The target was a MaoC-like domain-containing protein from Alphaproteobacteria.

Target sequence: MDASAKGRVMKANDVLNSWAFGPIDANAMRVLAEVLNDPNPIHLDASAVRAAGLGERVINQGPANLAYVLNMLEGNGLEIRALEATFTGNVRAGDVVEASGAVTSVEGDHAQCKFSLTLDDGVKAIIGAAVCAPTPDGAP

Starting minibinder sequence: GGRKVKLTDEELKKIRKEVKEESEDNNDDVKKFFKKLEKEIEKLAKEDDDDNKQAVKQLKEMFEALKSPAFKILFYFLRRAKI

The predicted pose of the binder on its target:
């Protein structure tokens, strides 16, 4: 029986639908820094990024980068039950990113998933894993 | 290495409860976040600047994604971690 209209039937090695975002806009980053109350100048000021030896372009906020991954999971009809992520690189103004993932195993109605957030040049900004369950039928 | 984030089922259950409590006081952090974000989007839109048009579009796309239950959970977790 396949009841996967909203609750996706998950199988090991299923590739999740990816989600892309960008090019990251520096003015949008400024607004997000204000909303997050994150005064770190590396998000706002290219001179601060250069002075810190972190490159030439302002660096996107970590919470925003992780949100892209969460969007990908939710767009696949998955509800997160546990999450572990490592920030392995920076996303900067001008970058395009893609959140992607796959089911690594299934036990009952829970799927173990791996995921990454990847820049156009193949550099990974986030890697991690999540335990997910299908969003229940009737949920939006 | 890099910075690591770990959310357990127990933490997620607590955060979901906090996010879902509409009878919770002002539901301050989530309500303030979205209200502030919406206000800042409106400010940029009024400034009649071509550079702002791309920022407004991108923020609106993020705003719709950020309404998701998953991001609300993450937002609470990251704010509790004292970013």
């Amino acid at each position: 029986m396949d009841a996967s209209a909203k609750g996706r039937v998950m199988k090991a090695n299923d590739v999740l639908n990816s989600w892309a975002f960008g090019p990251i806009d520096a003015n949008a980053m400024r607004v997000l820094a204000e909303v997050l109350n994150d005064p770190n100048p590396i998000h706002l000021d290219a001179s601060a990024v250069r002075a810190a030896g972190l490159g030439e372009r302002v660096i996107n906020q970590g919470p925003a980068n992780l949100a892209y991954v969460l969007n990908m999971l939710e767009g696949n009809g998955l509800e997160i039950r546990a999450l572990e992520a490592t920030f392995t690189g920076n996303v900067r103004a001008g970058d395009v990113v893609e959140a992607s993932g796959a089911v690594t195993s299934v036990e009952g109605d829970h799927a173990q998933c791996k995921f990454s957030l990847t820049l156009d040049d193949g550099v990974k900004a986030i890697i991690g894993a999540a335990v997910c369950a299908p969003t229940p039928d009737g949920a939006p | 290495g890099g910075r690591k984030v770990k959310l357990t089922d127990e933490e997620l259950k607590k955060i979901r409860k906090e996010v879902k409590e509409e009878s919770e006081d002002n539901n301050d952090d989530v309500k303030k976040f979205f209200k502030k974000l919406e206000k800042e989007i409106e400010k940029l839109a009024k400034e009649d600047d071509d550079d702002n048009k791309q920022a407004v579009k991108q923020l609106k796309e993020m705003f719709e994604a950020l309404k998701s239950p998953a991001f609300k959970i993450l937002f609470y977790f990251l704010r509790r971690a004292k970013i």

All structures and binding changes described here were computed predictions rather than measurements.

Variant 1 changed the starting binder from L to W at position 44 and L to Q at position 66. L44, in helix 2, had rested on the target's V31, while loop residue L66 had no stable contact. The pair was predicted to be harmless, and the starting design remained the incumbent. W44 reached the target's N27 as well as V31, but the binder's S68 lost a hydrogen bond to target E74, possibly offsetting any gain.

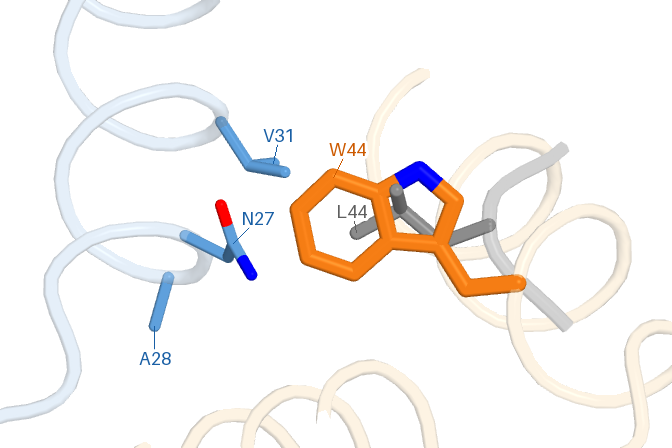
L to W at position 44 near target N27, A28 and V31, with the old side chain gray, the new one orange and target residues blue. The close-ups each come from a single predicted structure, whose polar contacts are dashed; a bond that most other predictions lack is treated as absent in the text.

Variant 2 combined V to I at position 5, L to W at position 12 and Q to Y at position 54. V5, in the binder's strand, had paired with target A85 and touched F87; L12 had met target I80 and R81, and Q54 had grazed target D25. No change in affinity was expected. I5 kept valine's contacts, and W12 and Y54 added hydrogen bonds to the target backbone at I80 and P23, but the binder's D9 lost its backbone bond to target R81.

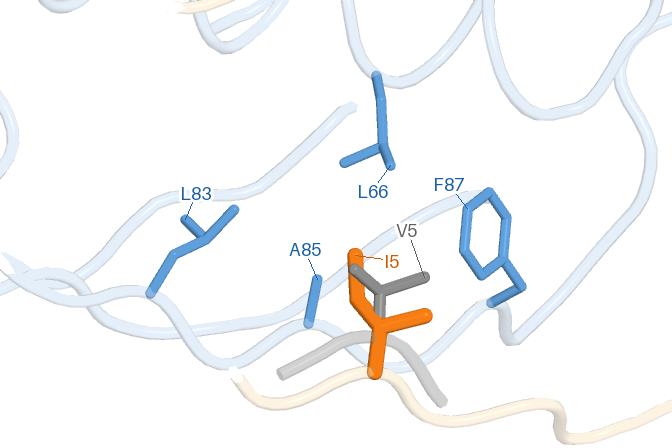
V to I at position 5, with target L66, L83, A85 and F87.

Variant 3 introduced L to I at position 44, A to L at position 55 and A to I at position 65. The original residues had respectively contacted target V31, lain against N27 and A28, and brushed N71. These mutations were expected neither to help nor to hurt. I65 spread across target W19, F21 and N71, and L55 kept alanine's partners. However, I44 drew back from V31 and the binder's K36 lost its salt bridge to target E34, so gains and losses may have cancelled.

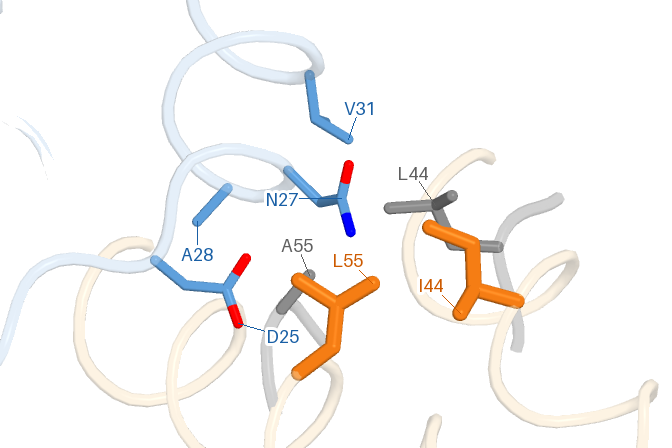
A to L at position 55 and L to I at position 44, with target D25, N27, A28 and V31.

Variant 4 altered helix 3 with Q to W at position 58 and M to F at position 62. Both residues had touched target F21, and Q58 had also hydrogen-bonded to the target backbone at P23 and D25. The variant was expected to reduce affinity. W58 lay against target F21, I24, D25 and A28, and F62 against L32, A64, A67 and Y68. The extra nonpolar contact may not have repaid the loss of glutamine's hydrogen bonds.

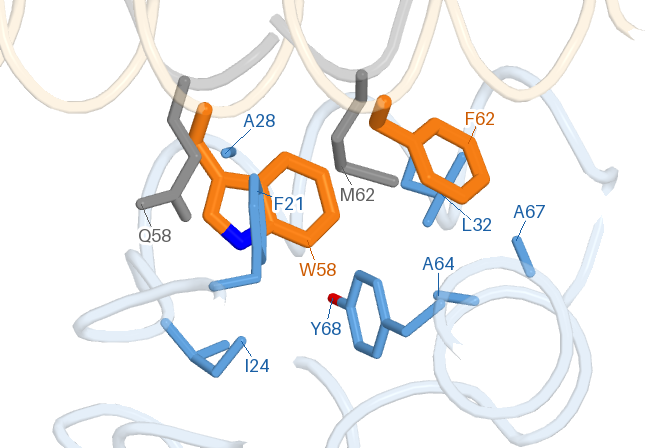
Q to W at position 58 and M to F at position 62, with target F21, I24, A28, L32 and Y68 among the residues drawn.

Variant 5 carried only K to D at position 67, a loop site with no lasting target contact. This mutation was predicted to be helpful, and the variant became the incumbent. D67 also stayed clear of the target, but the binder's M62, F63 and P69 gained contacts with target A64, L32 and E74, respectively, as its F71 and L74 lost some. The effect was presumably indirect, perhaps through the way the loop seated helices 3 and 4.

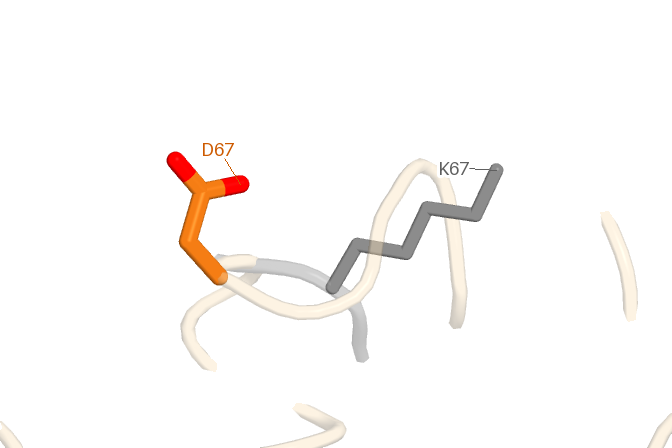
K to D at position 67, with no target residue near enough to be drawn.

Variant 6 paired A to V at position 55 with Q to E at position 58. A55 had sat against target N27 and A28, and Q58 had bonded to the target backbone at P23 and D25. The pair was expected to hurt, although the model could not place this binder reliably, leaving its contacts unknown. On chemical grounds, glutamate lacks glutamine's hydrogen-bond donor and would bring a negative charge near the target's D25.

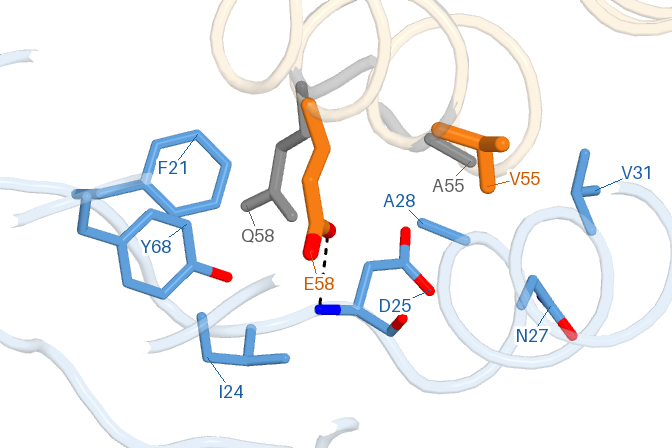
Q to E at position 58 and A to V at position 55, with target F21, I24, D25, N27 and A28 among the residues drawn.

Variant 7 made the mutations L to F at position 59 and E to D at position 61. L59 had covered target A28, V31 and L32, whereas E61 had only skimmed W19, F21 and N71. Together they were predicted to be harmful. F59 retained leucine's partners and D61 touched target F21, but the contacts that binder residues M62, F63 and P69 had gained in variant 5 disappeared. The larger ring may have shifted helix 3.

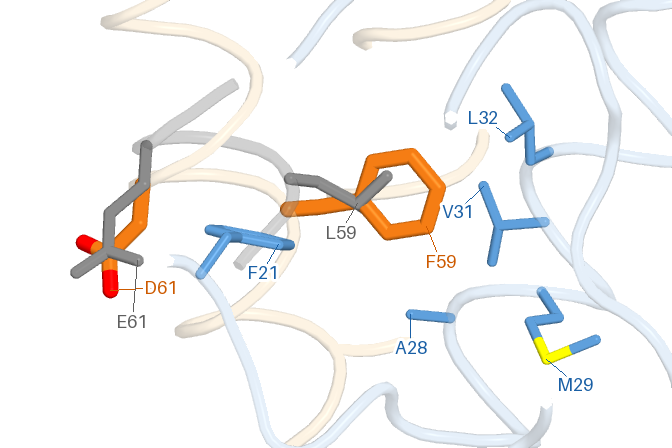
L to F at position 59 and E to D at position 61, with target F21, A28, M29, V31 and L32.

Variant 8 comprised Q to N at position 58, E to R at position 61 and A to L at position 70. Q58 had bonded to the target backbone, E61 had lightly touched target W19, F21 and N71, and A70, in helix 4, had grazed target A67 and N71. Affinity was expected to fall. R61 bonded to the target backbone at A20, and L70 met target E74 and I80. N58 kept only a contact with target D25, suggesting that the shorter amide could not reach glutamine's hydrogen-bond partners.

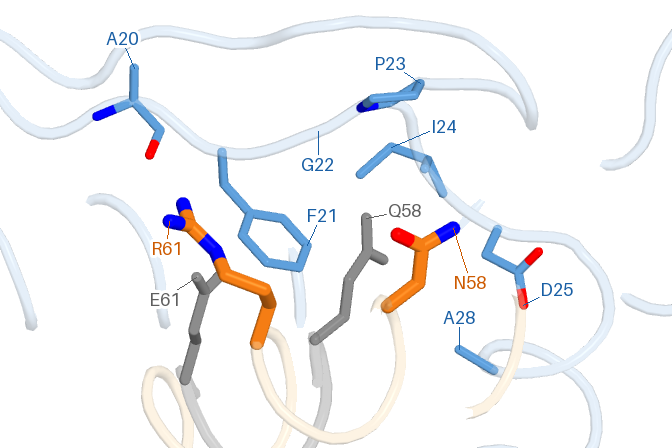
Q to N at position 58 and E to R at position 61, beside target A20 through D25 and A28.

Variant 9 joined E to K at position 61 with L to K at position 66. E61 had been marginally in touch with target W19, F21 and N71, and L66 had no regular partner. The combination was expected to enhance affinity and became the incumbent. K61 laid its long chain against target W19 and F21 and hydrogen-bonded to the backbone of A20, while K66 stayed off the interface. The K61 contacts offered a plausible reason, though neither mutation was tested alone.

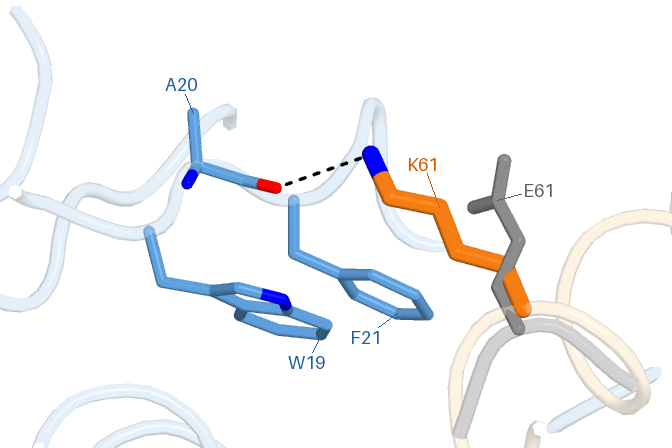
E to K at position 61, with target W19, A20 and F21.

Variant 10 contained K to Y at position 6, P to R at position 69 and L to H at position 74. K6 had touched target E84; in helix 4, P69 had met target L70, N71 and E74, and L74 had met target L36 and P63. This set was predicted to be very harmful. Y6 kept the E84 contact, but R69 had no stable partner and H74 touched target L70 instead of leucine's partners. More polar side chains probably suited this largely nonpolar face poorly.

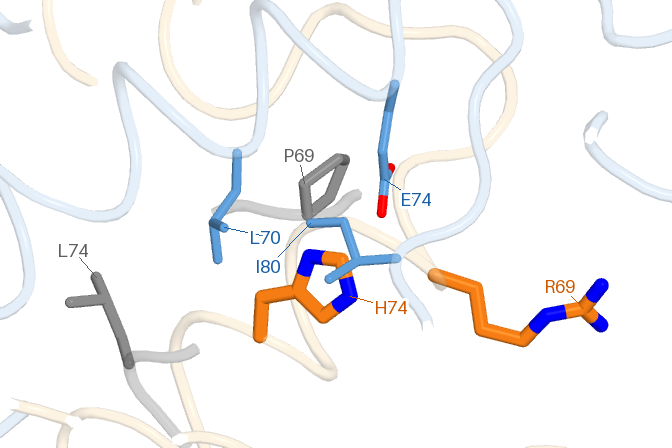
L to H at position 74 and P to R at position 69, with target L70, E74 and I80 and the old binder superposed on the new pose.

Variant 11 coupled R to N at position 3 with L to Y at position 74. R3 had shared backbone hydrogen bonding with target F87, and L74 had lain against target L36 and P63. The mutations were expected to reduce affinity sharply. N3 preserved the backbone pairing, whereas Y74 exchanged target L36 for A67. Its bulky, hydroxyl-bearing ring was the likelier cause.

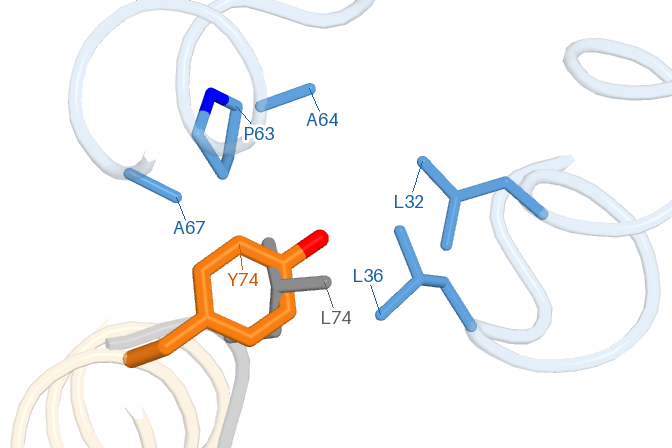
L to Y at position 74, with target L32, L36, P63, A64 and A67.

Variant 12 consisted of R to V at position 3 and P to V at position 69. R3 had paired with the backbone of target F87, and P69 had nestled against target L70, N71 and E74. The change was expected to hurt. V3 maintained the pairing, but V69 merely brushed target E74 and I80. Proline's rigid ring may have held the start of helix 4 against the target.

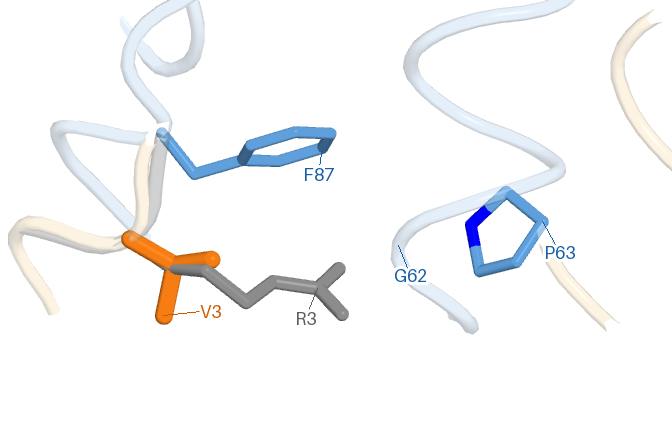
R to V at position 3, with target G62, P63 and F87.

Variant 13 brought together G to D at position 2, R to F at position 79 and K to L at position 82. G2 had scarcely reached target T86 and F87, and neither R79 nor K82, late in helix 4, had a persistent contact. The trio was expected to help, and it became the incumbent. D2 met target T86 and T88, F79 covered L36 and P63, and L82 touched P63 and F87. Replacing unengaged charges with hydrophobic groups probably extended the nonpolar interface, and the binder's L74 now lay by target L70 and I80.

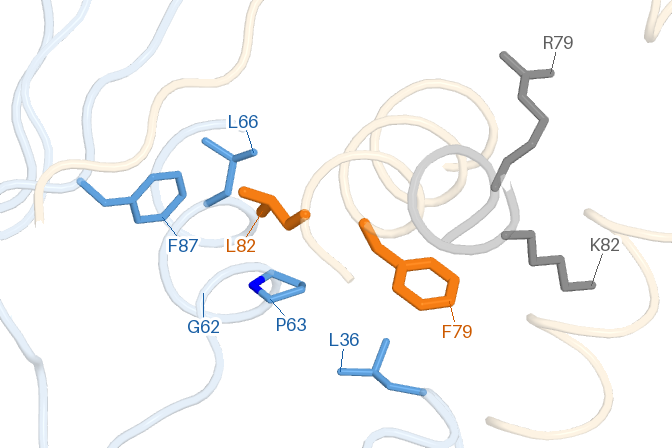
K to L at position 82 and R to F at position 79, with target L36, G62, P63, L66 and F87 and the old binder superposed on the new pose.

Variant 14 had A to F at position 65 and L to D at position 74. A65 had contacted target E74, and the binder's L74 had leaned on target L70 and I80. The variant was predicted to be harmful. F65 reached target N71, E74 and G75, but D74 hardly engaged leucine's partners. A short, charged side chain probably fitted poorly between those hydrophobic residues.

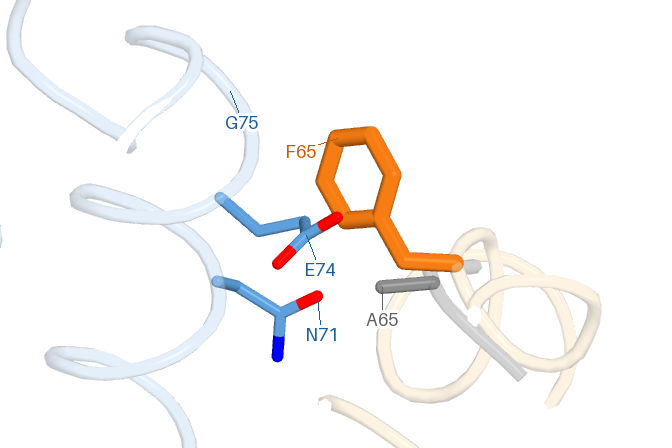
A to F at position 65, with target N71, E74 and G75.

Variant 15 changed F to Q at position 75 and F to W at position 79. Both phenylalanines had covered target L36 and P63, and F75 had also reached A67. A large drop in affinity was expected. W79 added target L32 and A67 and a hydrogen bond to the backbone of P63, while Q75 only skimmed A67, L70 and N71. The tryptophan apparently could not compensate for the ring lost at position 75, or was itself too large.

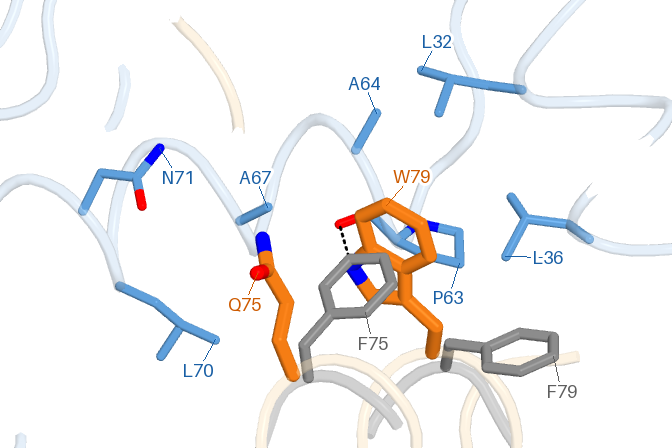
F to W at position 79 and F to Q at position 75, with target L32, L36, P63, A67 and L70 among the residues drawn.

Variant 16 combined D to E at position 9 with M to A at position 62. D9 had touched target R81 and bonded to its backbone. M62 had contacted target F21, L32, A64 and Y68, with a backbone hydrogen bond to N71. The pair was expected to enhance affinity and took over as incumbent. E9 still touched R81 but lost the bond, and A62 kept only F21 and N71. The binder's F63 gained target A67 and its A65 bonded to target N71, so the smaller side chain may have let helix 3 settle closer.

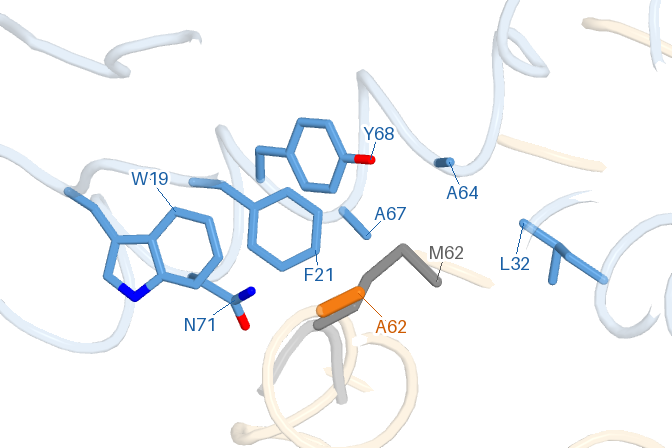
M to A at position 62, with target W19, F21, L32, A64, A67, Y68 and N71.

Variant 17 introduced R to V at position 3, L to I at position 7 and A to R at position 70. R3 and L7 had paired with the target backbone at F87 and L83, and A70 had grazed target E74. These mutations were predicted to be harmless but brought no gain. Both pairings survived, and R70 formed a salt bridge with target E74, while the binder's L78 lost contact with target L70 and L83. The tolerance of V3 here pointed to position 69 as the liability in variant 12.

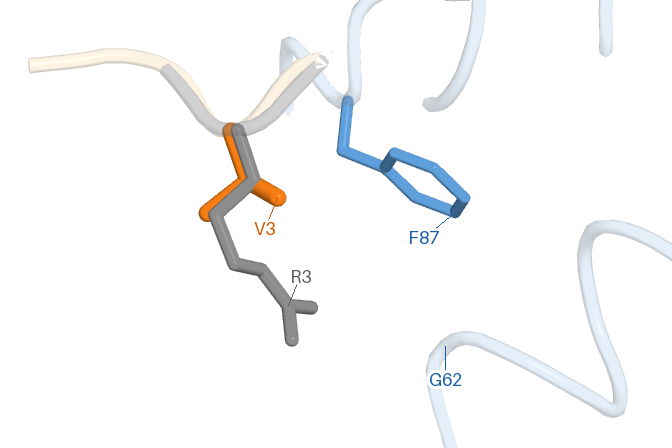
R to V at position 3, with target G62 and F87.

Variant 18 carried L to V at position 59 and F to M at position 79. L59 had rested on target A28 and V31, and F79 on target L36 and P63. Predicted affinity was essentially unchanged. Both replacements kept the same partners, suggesting that these sites accepted somewhat smaller hydrophobic side chains.

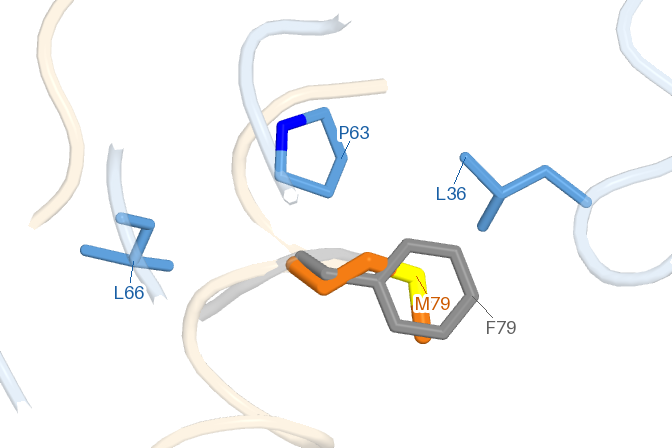
F to M at position 79, with target L36, P63 and L66.

Variant 19 made the single mutation K to T at position 4, where the strand's lysine had touched target T86. It was expected to make little difference, and the incumbent stood. T4 hydrogen-bonded to T86 and touched target E84, but the binder's V5 lost packing against target A85 and F87, perhaps an even trade.

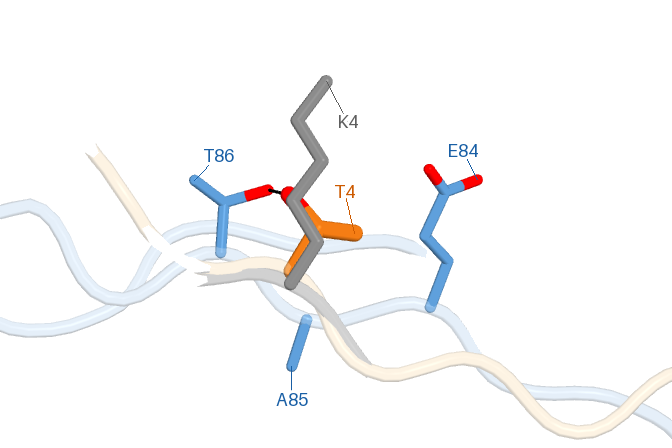
K to T at position 4, with target E84, A85 and T86.

The best design overall was variant 16, which also retained the mutations of variants 5, 9 and 13. It was expected to bind far better than the starting design, and its interface was modelled with confidence.

Final sequence: GDRKVKLTEEELKKIRKEVKEESEDNNDDVKKFFKKLEKEIEKLAKEDDDDNKQAVKQLKKAFEAKDSPAFKILFYFLFRALI

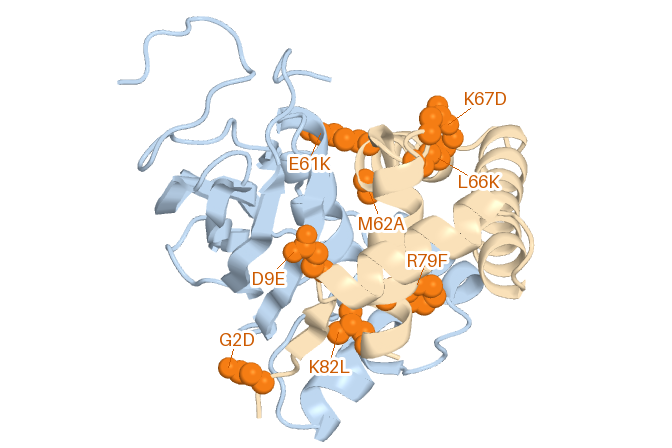
The final complex, with the target pale blue, the binder pale orange and side chains that differ from the start as orange spheres.

Most mutations were tested in groups, so the preferences at individual positions remained inferences. The predictions favored a binder strand pairing through positions 3, 5 and 7 with the target backbone at F87, A85 and L83, where modest side-chain changes were tolerated. They also favored hydrophobic binder residues F33, L37, L44 and L59 along the target helix spanning A28 to L36. In helix 3, the preferred residues were glutamine at position 58 to bond to the target backbone at P23 and D25, lysine at 61 against target W19 and F21, and a small residue at 62. The following loop did best with aspartate at 67, although it made no direct contact.

In helix 4, the predictions favored proline at position 69 and hydrophobic side chains at 74, 75, 79 and 82, covering target L36, P63, A67, L70, I80 and F87. They disfavored variants that replaced the binder's Q58 or P69, and those that put polar or charged groups at 74 or 75. Added bulk or an extra salt bridge brought no predicted benefit when established contacts were lost alongside it.